Fitting an antibody to Immunity protein 68

How can an antibody grip a helical surface where acidic and basic side chains lie among nonpolar ones? Covering nonpolar groups is generally favorable, but stripping water from a charge is costly unless a partner compensates. Immunity protein 68, from Bacillales, poses this problem to an antibody Fv.

Target sequence, possibly a single domain: MMYIERWWGEYIGGTDDTYTLIDYFVNREFESDIPTEINVKNILQDFQLNNTREIKDLRQTKDIYYIIEKEFFQDIGCVINLLMDITAIILECQKNGKVHLTDLAGGIMDKNAVISLKVEKEEMAFLSGVLEDFIHNPLSYDLAEFCPEDDMREIAKACKEIITELNI

Starting antibody: VH: QVQLQESGAEVMKPGASVKISCKATGYSLLGYPMEWMKQRPGGGLEYIGEINLLFDSVYYNEKFKGKATFTADTSSNTAYMQLSSLTSEDSAVYYCARGLFNFEYWGQGTTLTVSS VL: DIELTQSPATLSVTPGDSVSLSCRASQSVESYLHWYQQKSHEPPRLLIKYADELESGIPSRFSGSGSGTDFTLSINSVETEDFGMYFCGQSDDLPYTFGGGTKLEIK

Here is the predicted structure of the unmutated complex.
């Protein structure tokens, strides 16, 4: 179904951070027969990731969250999970133009819950730089506190497969 | 249009140091690691390493640790490689390159000649 | 370090011939093997990426195949501008490494 099906749901696309990202996408009004276009710049801004000079240590997670309603927040546990998920969804949108949120989460949702991601050069460069670092240094990331070394290397391998298929 | 422009050829004496520049146009150095290669007469290519400006981190091939030092200046979008304690073994053409897991764009090469 | 062994070292052909160049890795590099062409006094030029993907702007007479440890660059109907050096390079693991090259020359 999804082009990214072969990666999505094991490590990438299979974490609590994935559900936070999907909740972020679901929290909007959807129109019939038109994918909702979401700019990756806005996603990064809404998760406090839009100032690259102040977030150089993305190997750790500090104050990364999504505001649902006024004072209610959902925290991101490992920011690298969020960035890998966004990157995979970008690839899906490049291949198929859109993605249905049900395919990302596996539940039944509004049939109109269809998104497309728009990424600009600067945001693609940011994602590429972080993921290149992760691929070469997976055990330096806070995610390694929760995953065995062999799993971290499998995640890095999957990440490398996804990013080498991106048109960058 | 992506382009990498290296500094000009250098003739140096043994024991000196040299700094080779690589100016990138058409993209930001923050988005892609800058790769460095050495090519001796006879054609063999050797990977020296890379600099990732987003993390201000470097990787050096073990063969070049202590020999090569990478720096960059984001305001001028220029990467640098310094080679220290030069010997005749450092005489080669040096390339900068850009790519994510392949080398799609290359500088024109900087010829270094080390002679007494 | 992953060693890449290219063969033959030199290949002498007449324009119009079809040729194959070999690259063998000392351990699996999966599909992270790339082919470069280098003419005299020029930087290398990427031809084939990820074993079999033709780089934009490269003529379709070039093709790549293989995975794991054995890779082949094929040139159908060699043209006069194809003469020069050909290198394979791997990006599976650091340090990245290159083969010793195959010189394609006119017979």
């Amino acid at each position: 179904m999804m082009y990214i099906e072969r990666w999505w749901g094991e490590y990438i696309g299979g974490t609590d951070d994935t559900y936070t990202l999907i909740d972020y996408f679901v929290n909007r009004e959807f129109e019939s027969d038109i994918p909702t276009e979401i700019n990756v710049k806005n996603i990064l801004q809404d998760f406090q990731l839009n100032n690259t000079r102040e977030i150089k240590d993305l190997r750790q997670t500090k104050d990364i969250y999504y505001i649902i309603e006024k004072e209610f927040f959902q925290d991101i546990g490992c920011v690298i999970n969020l960035l890998m998920d966004i990157t995979a969804i970008i690839l899906e949108c490049q291949k198929n133009g859109k993605v249905h949120l049900t395919d990302l989460a596996g539940g039944i949702m509004d049939k109109n819950a269809v998104i497309s991601l728009k990424v600009e050069k600067e945001e693609m460069a940011f994602l590429s730089g972080v993921l290149e670092d992760f691929i070469h240094n997976p055990l330096s990331y806070d995610l390694a506190e929760f995953c065995p070394e062999d799993d971290m290397r499998e995640i890095a391998k999957a990440c490398k497969e996804i990013i080498t298929e991106l048109n960058i | 249009q992506v382009q990498l422009q290296e500094s000009g050829a250098e003739v140096m004496k043994p024991g000196a140091s040299v700094k080779i520049s690589c100016k990138a146009t058409g993209y930001s150095l923050l988005g892609y690691p800058m790769e460095w290669m050495k090519q001796r007469p006879g054609g063999g290519l050797e990977y020296i390493g890379e600099i990732n400006l987003l993390f201000d981190s470097v990787y050096y091939n073990e063969k070049f640790k202590g020999k090569a030092t990478f720096t960059a200046d984001t305001s001028s979008n220029t990467a640098y490689m310094q080679l220290s304690s030069l010997t005749s073994e450092d005489s080669a053409v040096y390339y900068c390159a850009r790519g994510l897991f392949n080398f799609e764009y290359w500088g024109q090469g900087t010829t270094l000649t080390v002679s007494s | 370090d992953i060693e890449l062994t290219q063969s033959p070292a030199t290949l002498s052909v007449t324009p119009g011939d079809s040729v194959s160049l070999s690259c063998r890795a000392s351990q699996s590099v999966e599909s992270y093997l790339h082919w470069y062409q280098q003419k005299s006094h020029e930087p290398p030029r990427l031809l084939i990426k990820y074993a079999d993907e033709l780089e934009s702007g490269i003529p379709s007479r070039f093709s790549g195949s293989g995975s794991g440890t054995d890779f082949t660059l094929s040139i159908n109907s060699v043209e006069t501008e194809d003469f020069g050096m050909y290198f394979c390079g791997q990006s599976d693991d650091l340090p990245y490494t290159f083969g010793g090259g195959t010189k394609l020359e006119i017979k």

All structures and outcomes here are computed predictions, untested by experiment. Antibody residues are marked VH or VL, unmarked residues belong to the target, and numbering is sequential along each chain. Each candidate is made from and compared with the baseline, the best design so far.

Problem. VH Pro33 rests against Glu132, and VL Tyr96 hydrogen-bonds to His136. What does VH P33T + VL Y96T do?

Solution. Predicted affinity falls sharply, and both edits are dropped. No reliable pose emerges. Threonine is probably too short to reach His136, although losing the rigid proline may also matter.

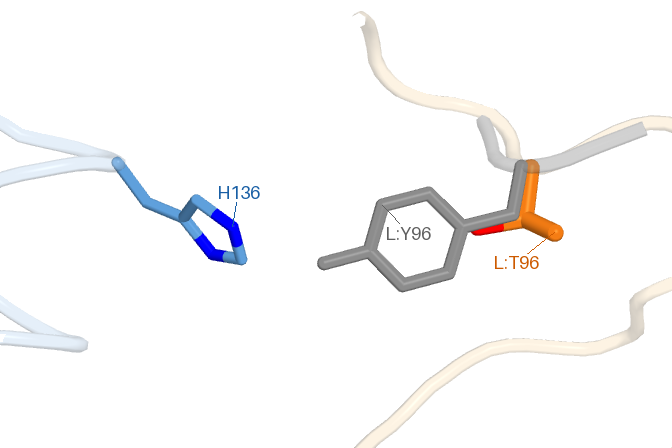
VL Y96T near His136, overlaid on the baseline pose, with the old side chain gray, the new one orange and target residues blue. Only one of the repeated predictions is pictured each time, with dashes for its possible hydrogen bonds; some don't hold up in repeat predictions, and the text doesn't count them.

Problem. VH Leu54 lies against Phe126, Gly129 and Val130, while VL Tyr32 meets Lys160. How does VH L54D + VL Y32L fare?

Solution. The pair is predicted to be very harmful, and the antibody cannot be placed with confidence. Burying aspartate's charge in a nonpolar patch is a plausible cause, as is removing the ring beside Lys160.

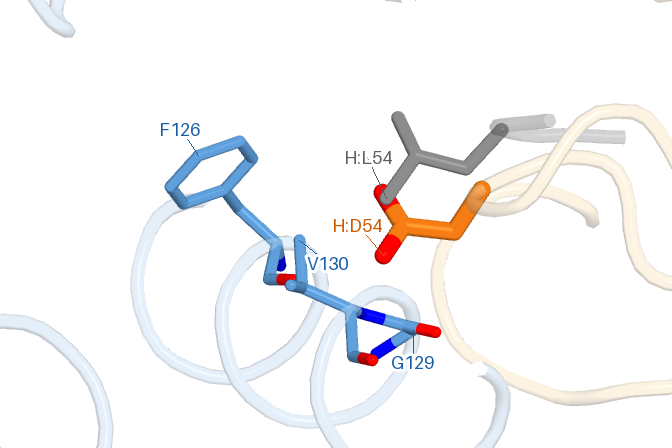
VH L54D on the baseline pose, with Phe126, Gly129 and Val130.

Problem. VH Glu50 sits near the similarly charged Glu132, and VL Leu94 touches His136. What follows from VH E50L + VL L94S?

Solution. The modelled interaction gets much weaker. VH Leu50 contacts His136 and VL Ser94 hydrogen-bonds to it, while VH Leu100 gains Asn167. However, VH Leu54 loses Val130 and VH Phe101 loses His136. Disturbed packing may outweigh any relief of charge repulsion.

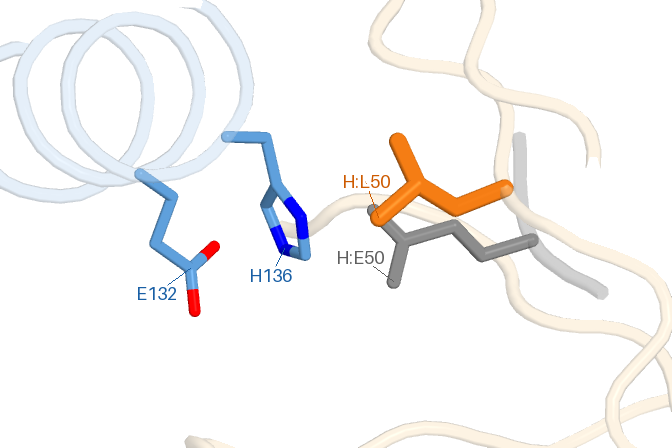
VH E50L with Glu132 and His136.

Problem. Neither VH Leu30 in CDR-H1 nor VH Leu53 in CDR-H2 keeps steady contact with the target. What comes of VH L30I + VH L53P?

Solution. Predicted affinity rises, and both edits enter the baseline. Neither new residue makes a lasting contact, and VH Phe101 loses His136, so the contacts do not explain the gain. Proline might steady the loop carrying VH Leu54 and VH Phe55.

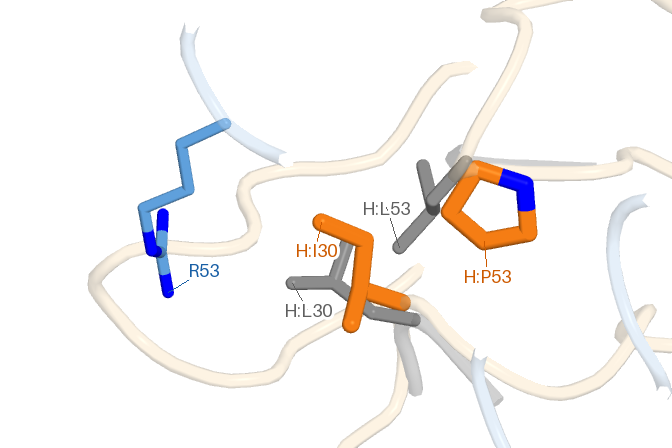
VH L30I + VH L53P with Arg53.

Problem. VH Tyr32 leans on Ala125, while VL Glu55 has no steady target partner. How does VH Y32F + VL E55V compare?

Solution. The modelled interaction gets stronger, making this candidate the baseline. VH Phe32 now meets Ile168, and the VH Gly31 backbone hydrogen-bonds to Ser128. Shedding the hydroxyl may suit the ring's nonpolar neighbor, though the VL edit could contribute indirectly.

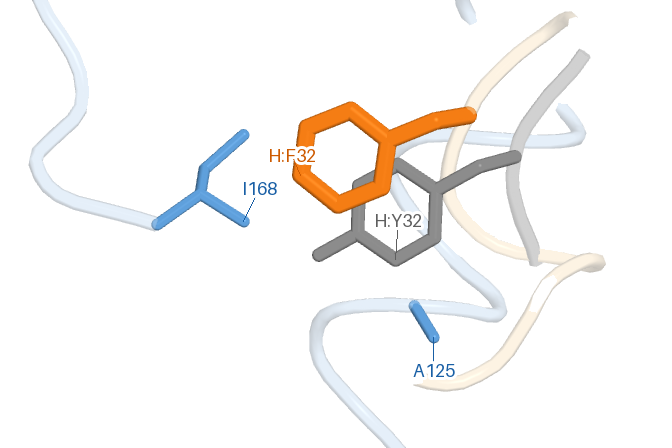
VH Y32F with Ala125 and Ile168.

Problem. VH Gly26 grazes Lys121, and VL Tyr96 hydrogen-bonds to His136. What is the effect of VH G26A + VL Y96L?

Solution. Predicted affinity falls steeply, so the baseline stands. The antibody sits differently, with neither new residue holding the target. Leucine cannot supply tyrosine's hydrogen bond, which may help fix the orientation.

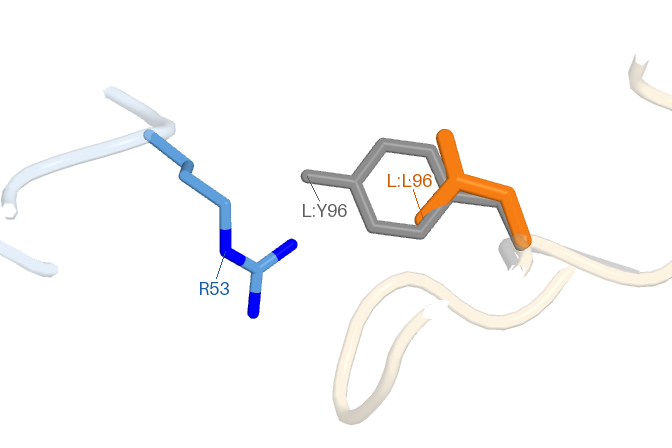
VL Y96L with Arg53, the baseline overlaid on the candidate's pose.

Problem. VH Asn52 hydrogen-bonds to Glu132 and the Gly129 backbone. VH Phe55 nestles among Ile55, Arg59, Val130 and Asp133. What happens with VH N52G + VH F55Y?

Solution. The modelled interaction gets far weaker. VH Gly52 only brushes Glu132, and VH Tyr55 skims Arg53, Glu54, Leu58 and Val130. Removing the bonding amide and adding a hydroxyl to a snugly packed ring could each loosen CDR-H2.

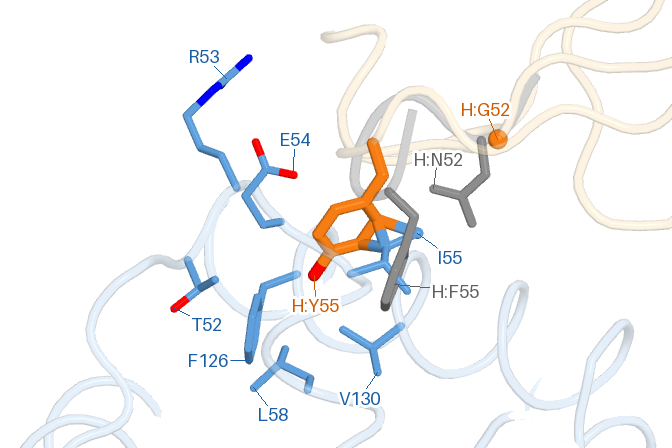
VH N52G + VH F55Y with Arg53, Glu54, Ile55, Leu58 and Val130.

Problem. VH Pro33 touches Glu132, while VH Phe101 in CDR-H3 contacts Glu132, Ile135, Lys160, Ile163 and Thr164. Where does VH P33G + VH F101Y lead?

Solution. It is predicted to be very harmful and yields no dependable pose. Glycine may slacken CDR-H1, and tyrosine's hydroxyl may be hard to accommodate near the isoleucines.

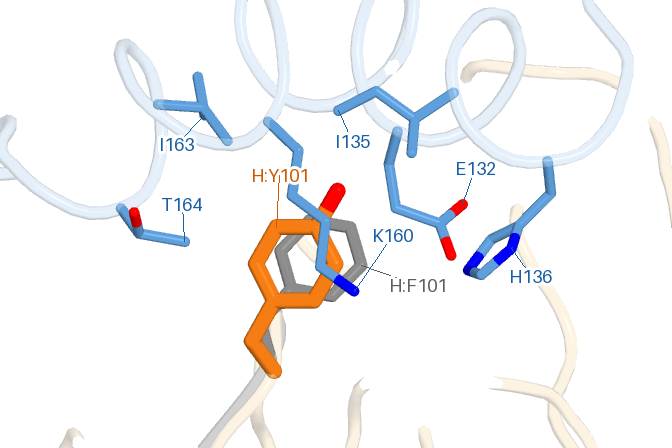
VH F101Y on the baseline pose, with Glu132, Ile135, Lys160 and Ile163.

Problem. VH Leu54 now covers Ile55, Gly129 and Val130, and VL Tyr96 bonds to His136. What results from VH L54N + VL Y96F?

Solution. Predicted affinity falls a long way. VH Asn54 merely grazes Ile55 and Lys56, and VL Phe96 scarcely meets His136, although VH Ile30 gains Arg53. The likely costs are leucine's nonpolar packing and the tyrosine hydroxyl's bond, in unknown proportions.

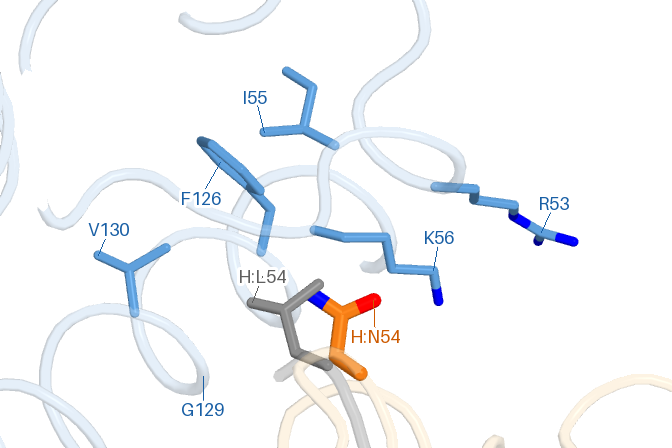
VH L54N with Ile55, Lys56, Gly129 and Val130.

Problem. VH Asn52 bonds to Gly129 and Glu132, and VH Phe101 spans the helices bearing Ile135 and Ile163. How does VH N52H + VH F101Q perform?

Solution. The modelled interaction gets much weaker, with no trustworthy placement. Histidine may not reproduce asparagine's bonding geometry, and flexible, polar glutamine is probably a poor substitute for a flat nonpolar ring.

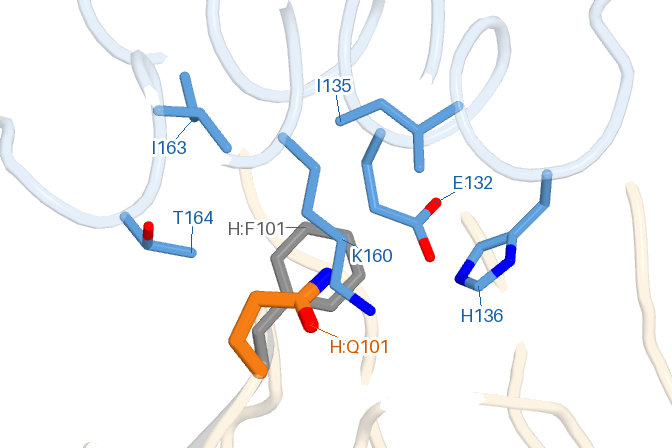
VH F101Q on the baseline pose, with Ile135, Lys160, Ile163 and Thr164.

Problem. VH Leu54 contacts Ile55, Gly129 and Val130, and VL Leu94 rests on His136. What does VH L54G + VL L94S bring?

Solution. A large fall in predicted affinity follows. VL Ser94 hydrogen-bonds to His136 and VH Phe55 reaches Gly129, but VH Gly54 only brushes Arg53. VH Gly31 and VH Asn52 lose their hydrogen bonds to the target, suggesting that leucine packing helps align nearby polar contacts.

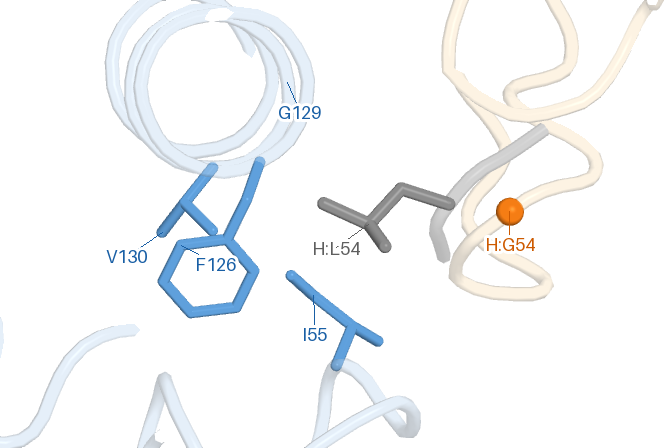
VH L54G with Ile55, Phe126, Gly129 and Val130.

Problem. VH Phe101, beside Ile135 and Ile163, shares Lys160 with VL Tyr32. How does VH F101H + VL Y32D turn out?

Solution. These edits are predicted to be highly harmful. In an altered pose, VH His101 contacts Arg59 and Asp133 and bonds backbone to backbone with Lys56, while VL Asp32 forms a salt bridge with Lys62. These contacts apparently cannot replace the aromatic packing around Lys160.

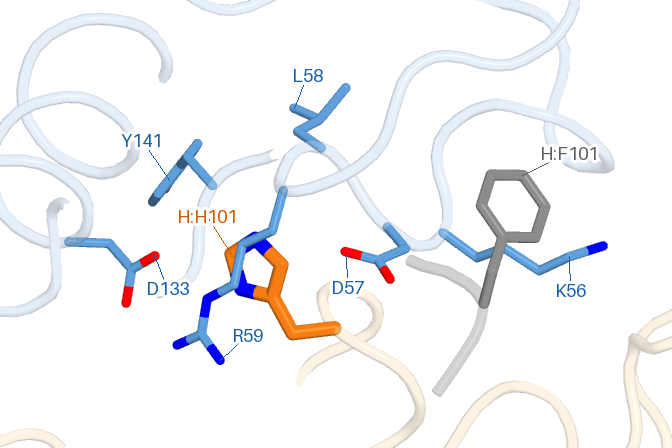
VH F101H with Lys56, Arg59 and Asp133, the baseline overlaid on the candidate's pose.

Problem. In CDR-L1, VL Glu30 forms a salt bridge with Lys157 but lies near Glu161, and VL Tyr32 flanks Lys160. What about VL E30Y + VL Y32R?

Solution. Predicted affinity falls heavily. VL Tyr30 finds no steady partner, and VL Arg32 brings positive charge against Lys160. The backbone bonds from VL Ser91 to Lys160 and VH Gly31 to Ser128 vanish, as does VH Phe101's contact with Thr164. A poorer charge match to the lysines is the likely reason.

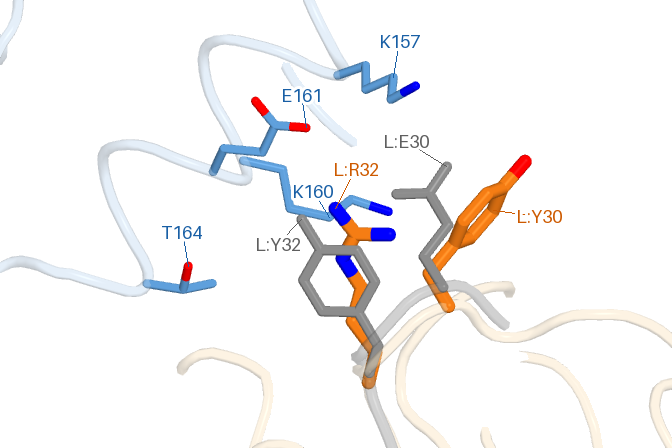
VL E30Y + VL Y32R with Lys157, Lys160 and Glu161.

Problem. VH Asn52 bonds to Gly129 and Glu132, and the VL Ser91 backbone bonds to Lys160. What does VH N52L + VL S91T change?

Solution. The modelled interaction gets far weaker, and the pose is uncertain. Leucine resembles asparagine in size, but its side chain cannot hydrogen-bond, which may explain the loss. Threonine's extra methyl could also interfere.

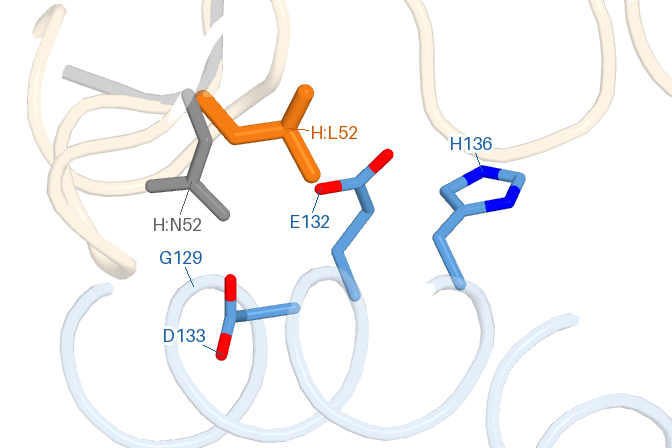
VH N52L on the baseline pose, with Gly129 and Glu132.

Problem. With VH Asn52 bonded to Gly129 and Glu132, and VL Tyr32 against Lys160, how does VH N52F + VL Y32I fare?

Solution. The combination is predicted to be severely harmful. The antibody shifts, placing VH Phe52 on Phe126 and VL Ile32 on Lys56. A bulky ring probably fits badly in the small amide's place, and Lys160 may miss its aromatic partner.

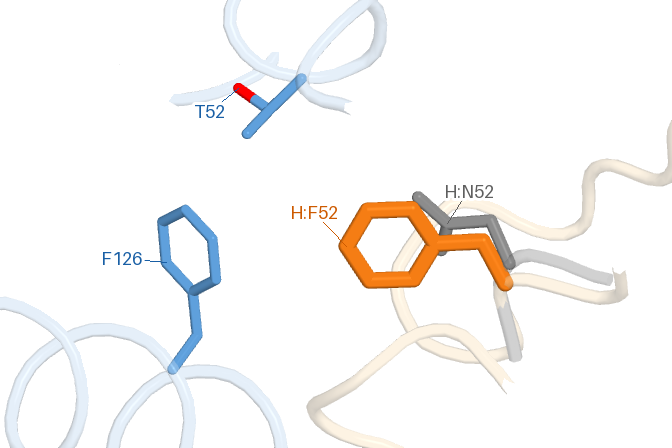
VH N52F with Thr52 and Phe126, the baseline overlaid on the candidate's pose.

Problem. VH Phe101 occupies the patch around Ile135 and Ile163, and the VL Asp92 backbone bonds to Lys160. What follows from VH F101Y + VL D92S?

Solution. Predicted affinity falls markedly. In a changed pose, VH Tyr101 touches Glu132 and bonds to the Gly129 backbone, while the VL Ser92 backbone bonds to Lys56. The ring's new hydroxyl may favor more polar surroundings, although losing an acid near Lys160 could matter too.

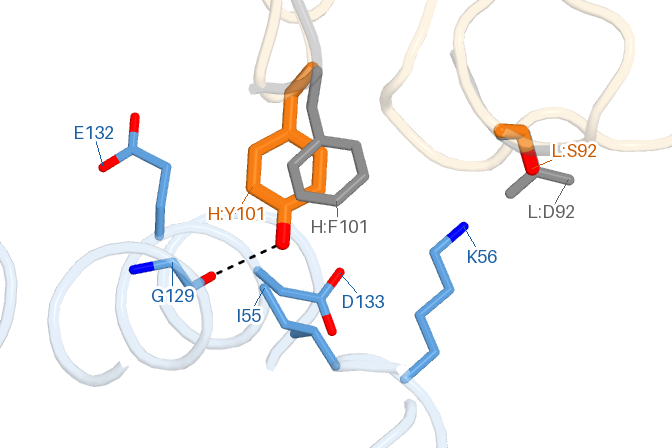
VH F101Y + VL D92S with Lys56, Gly129 and Glu132, the baseline overlaid on the candidate's pose.

Problem. In CDR-L3, the VL Ser91 backbone bonds to Lys160 and VL Leu94 touches His136. What is the effect of VL S91D + VL L94F?

Solution. The pair is predicted to be harmless but offers no clear gain, so the baseline stays. Both contacts persist, and VL Asp92 gains a salt bridge with Lys160. Plausibly, the backbone bond survives because it needs no serine hydroxyl, while phenylalanine packs much as leucine does.

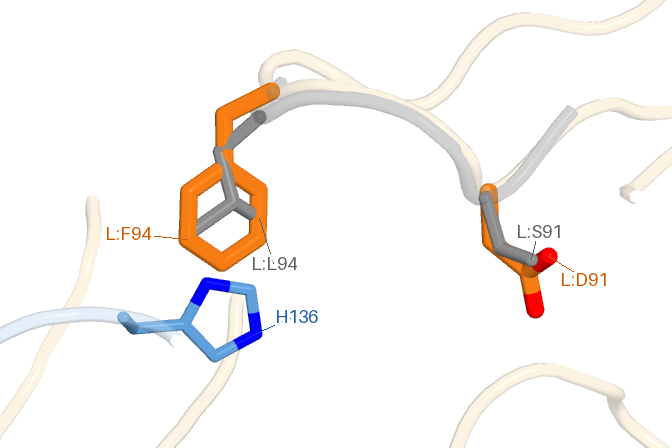
VL S91D + VL L94F with His136.

The best design carries VH L30I + VH Y32F + VH L53P + VL E55V. Its interface is confidently modelled, and its predicted affinity is far above that of the start.

Final antibody: VH: QVQLQESGAEVMKPGASVKISCKATGYSLIGFPMEWMKQRPGGGLEYIGEINPLFDSVYYNEKFKGKATFTADTSSNTAYMQLSSLTSEDSAVYYCARGLFNFEYWGQGTTLTVSS VL: DIELTQSPATLSVTPGDSVSLSCRASQSVESYLHWYQQKSHEPPRLLIKYADELVSGIPSRFSGSGSGTDFTLSINSVETEDFGMYFCGQSDDLPYTFGGGTKLEIK

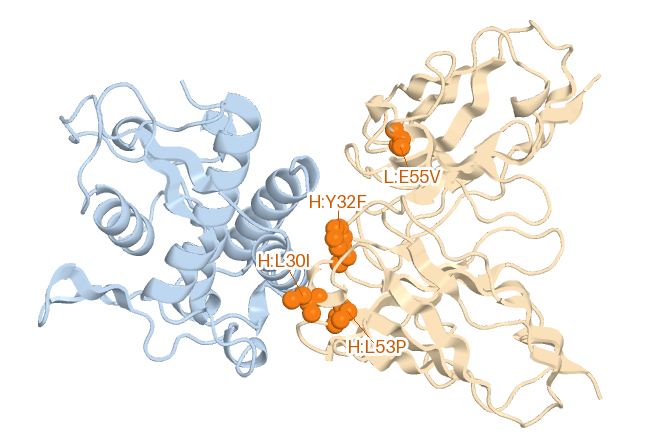
The final complex, with the target pale blue, the antibody pale orange and side chains that differ from the start as orange spheres.

Because edits come in pairs, preferences at single positions are inferences. The predictions favor nonpolar packing from VH Phe101 at Ile135 and Ile163, VH Leu54 and VH Phe55 at Ile55 and Val130, and VH Phe32 at Ile168. They favor specific polar partners alongside: the small amide of VH Asn52 for Gly129 and Glu132, and the hydroxyl of VL Tyr96 for His136. The target's lysines suit an acid at VL 30, an aromatic ring at VL 32 and backbone bonds from VL 91 and 92, while VL 94 accepts leucine or phenylalanine against His136.

The predictions argue against polar or tiny residues at VH 54, added polarity at VH 101, replacing VH Asn52 or VL Tyr96, and positive charge beside Lys160. The modelled gains come from keeping the central contacts and adjusting the residues around them.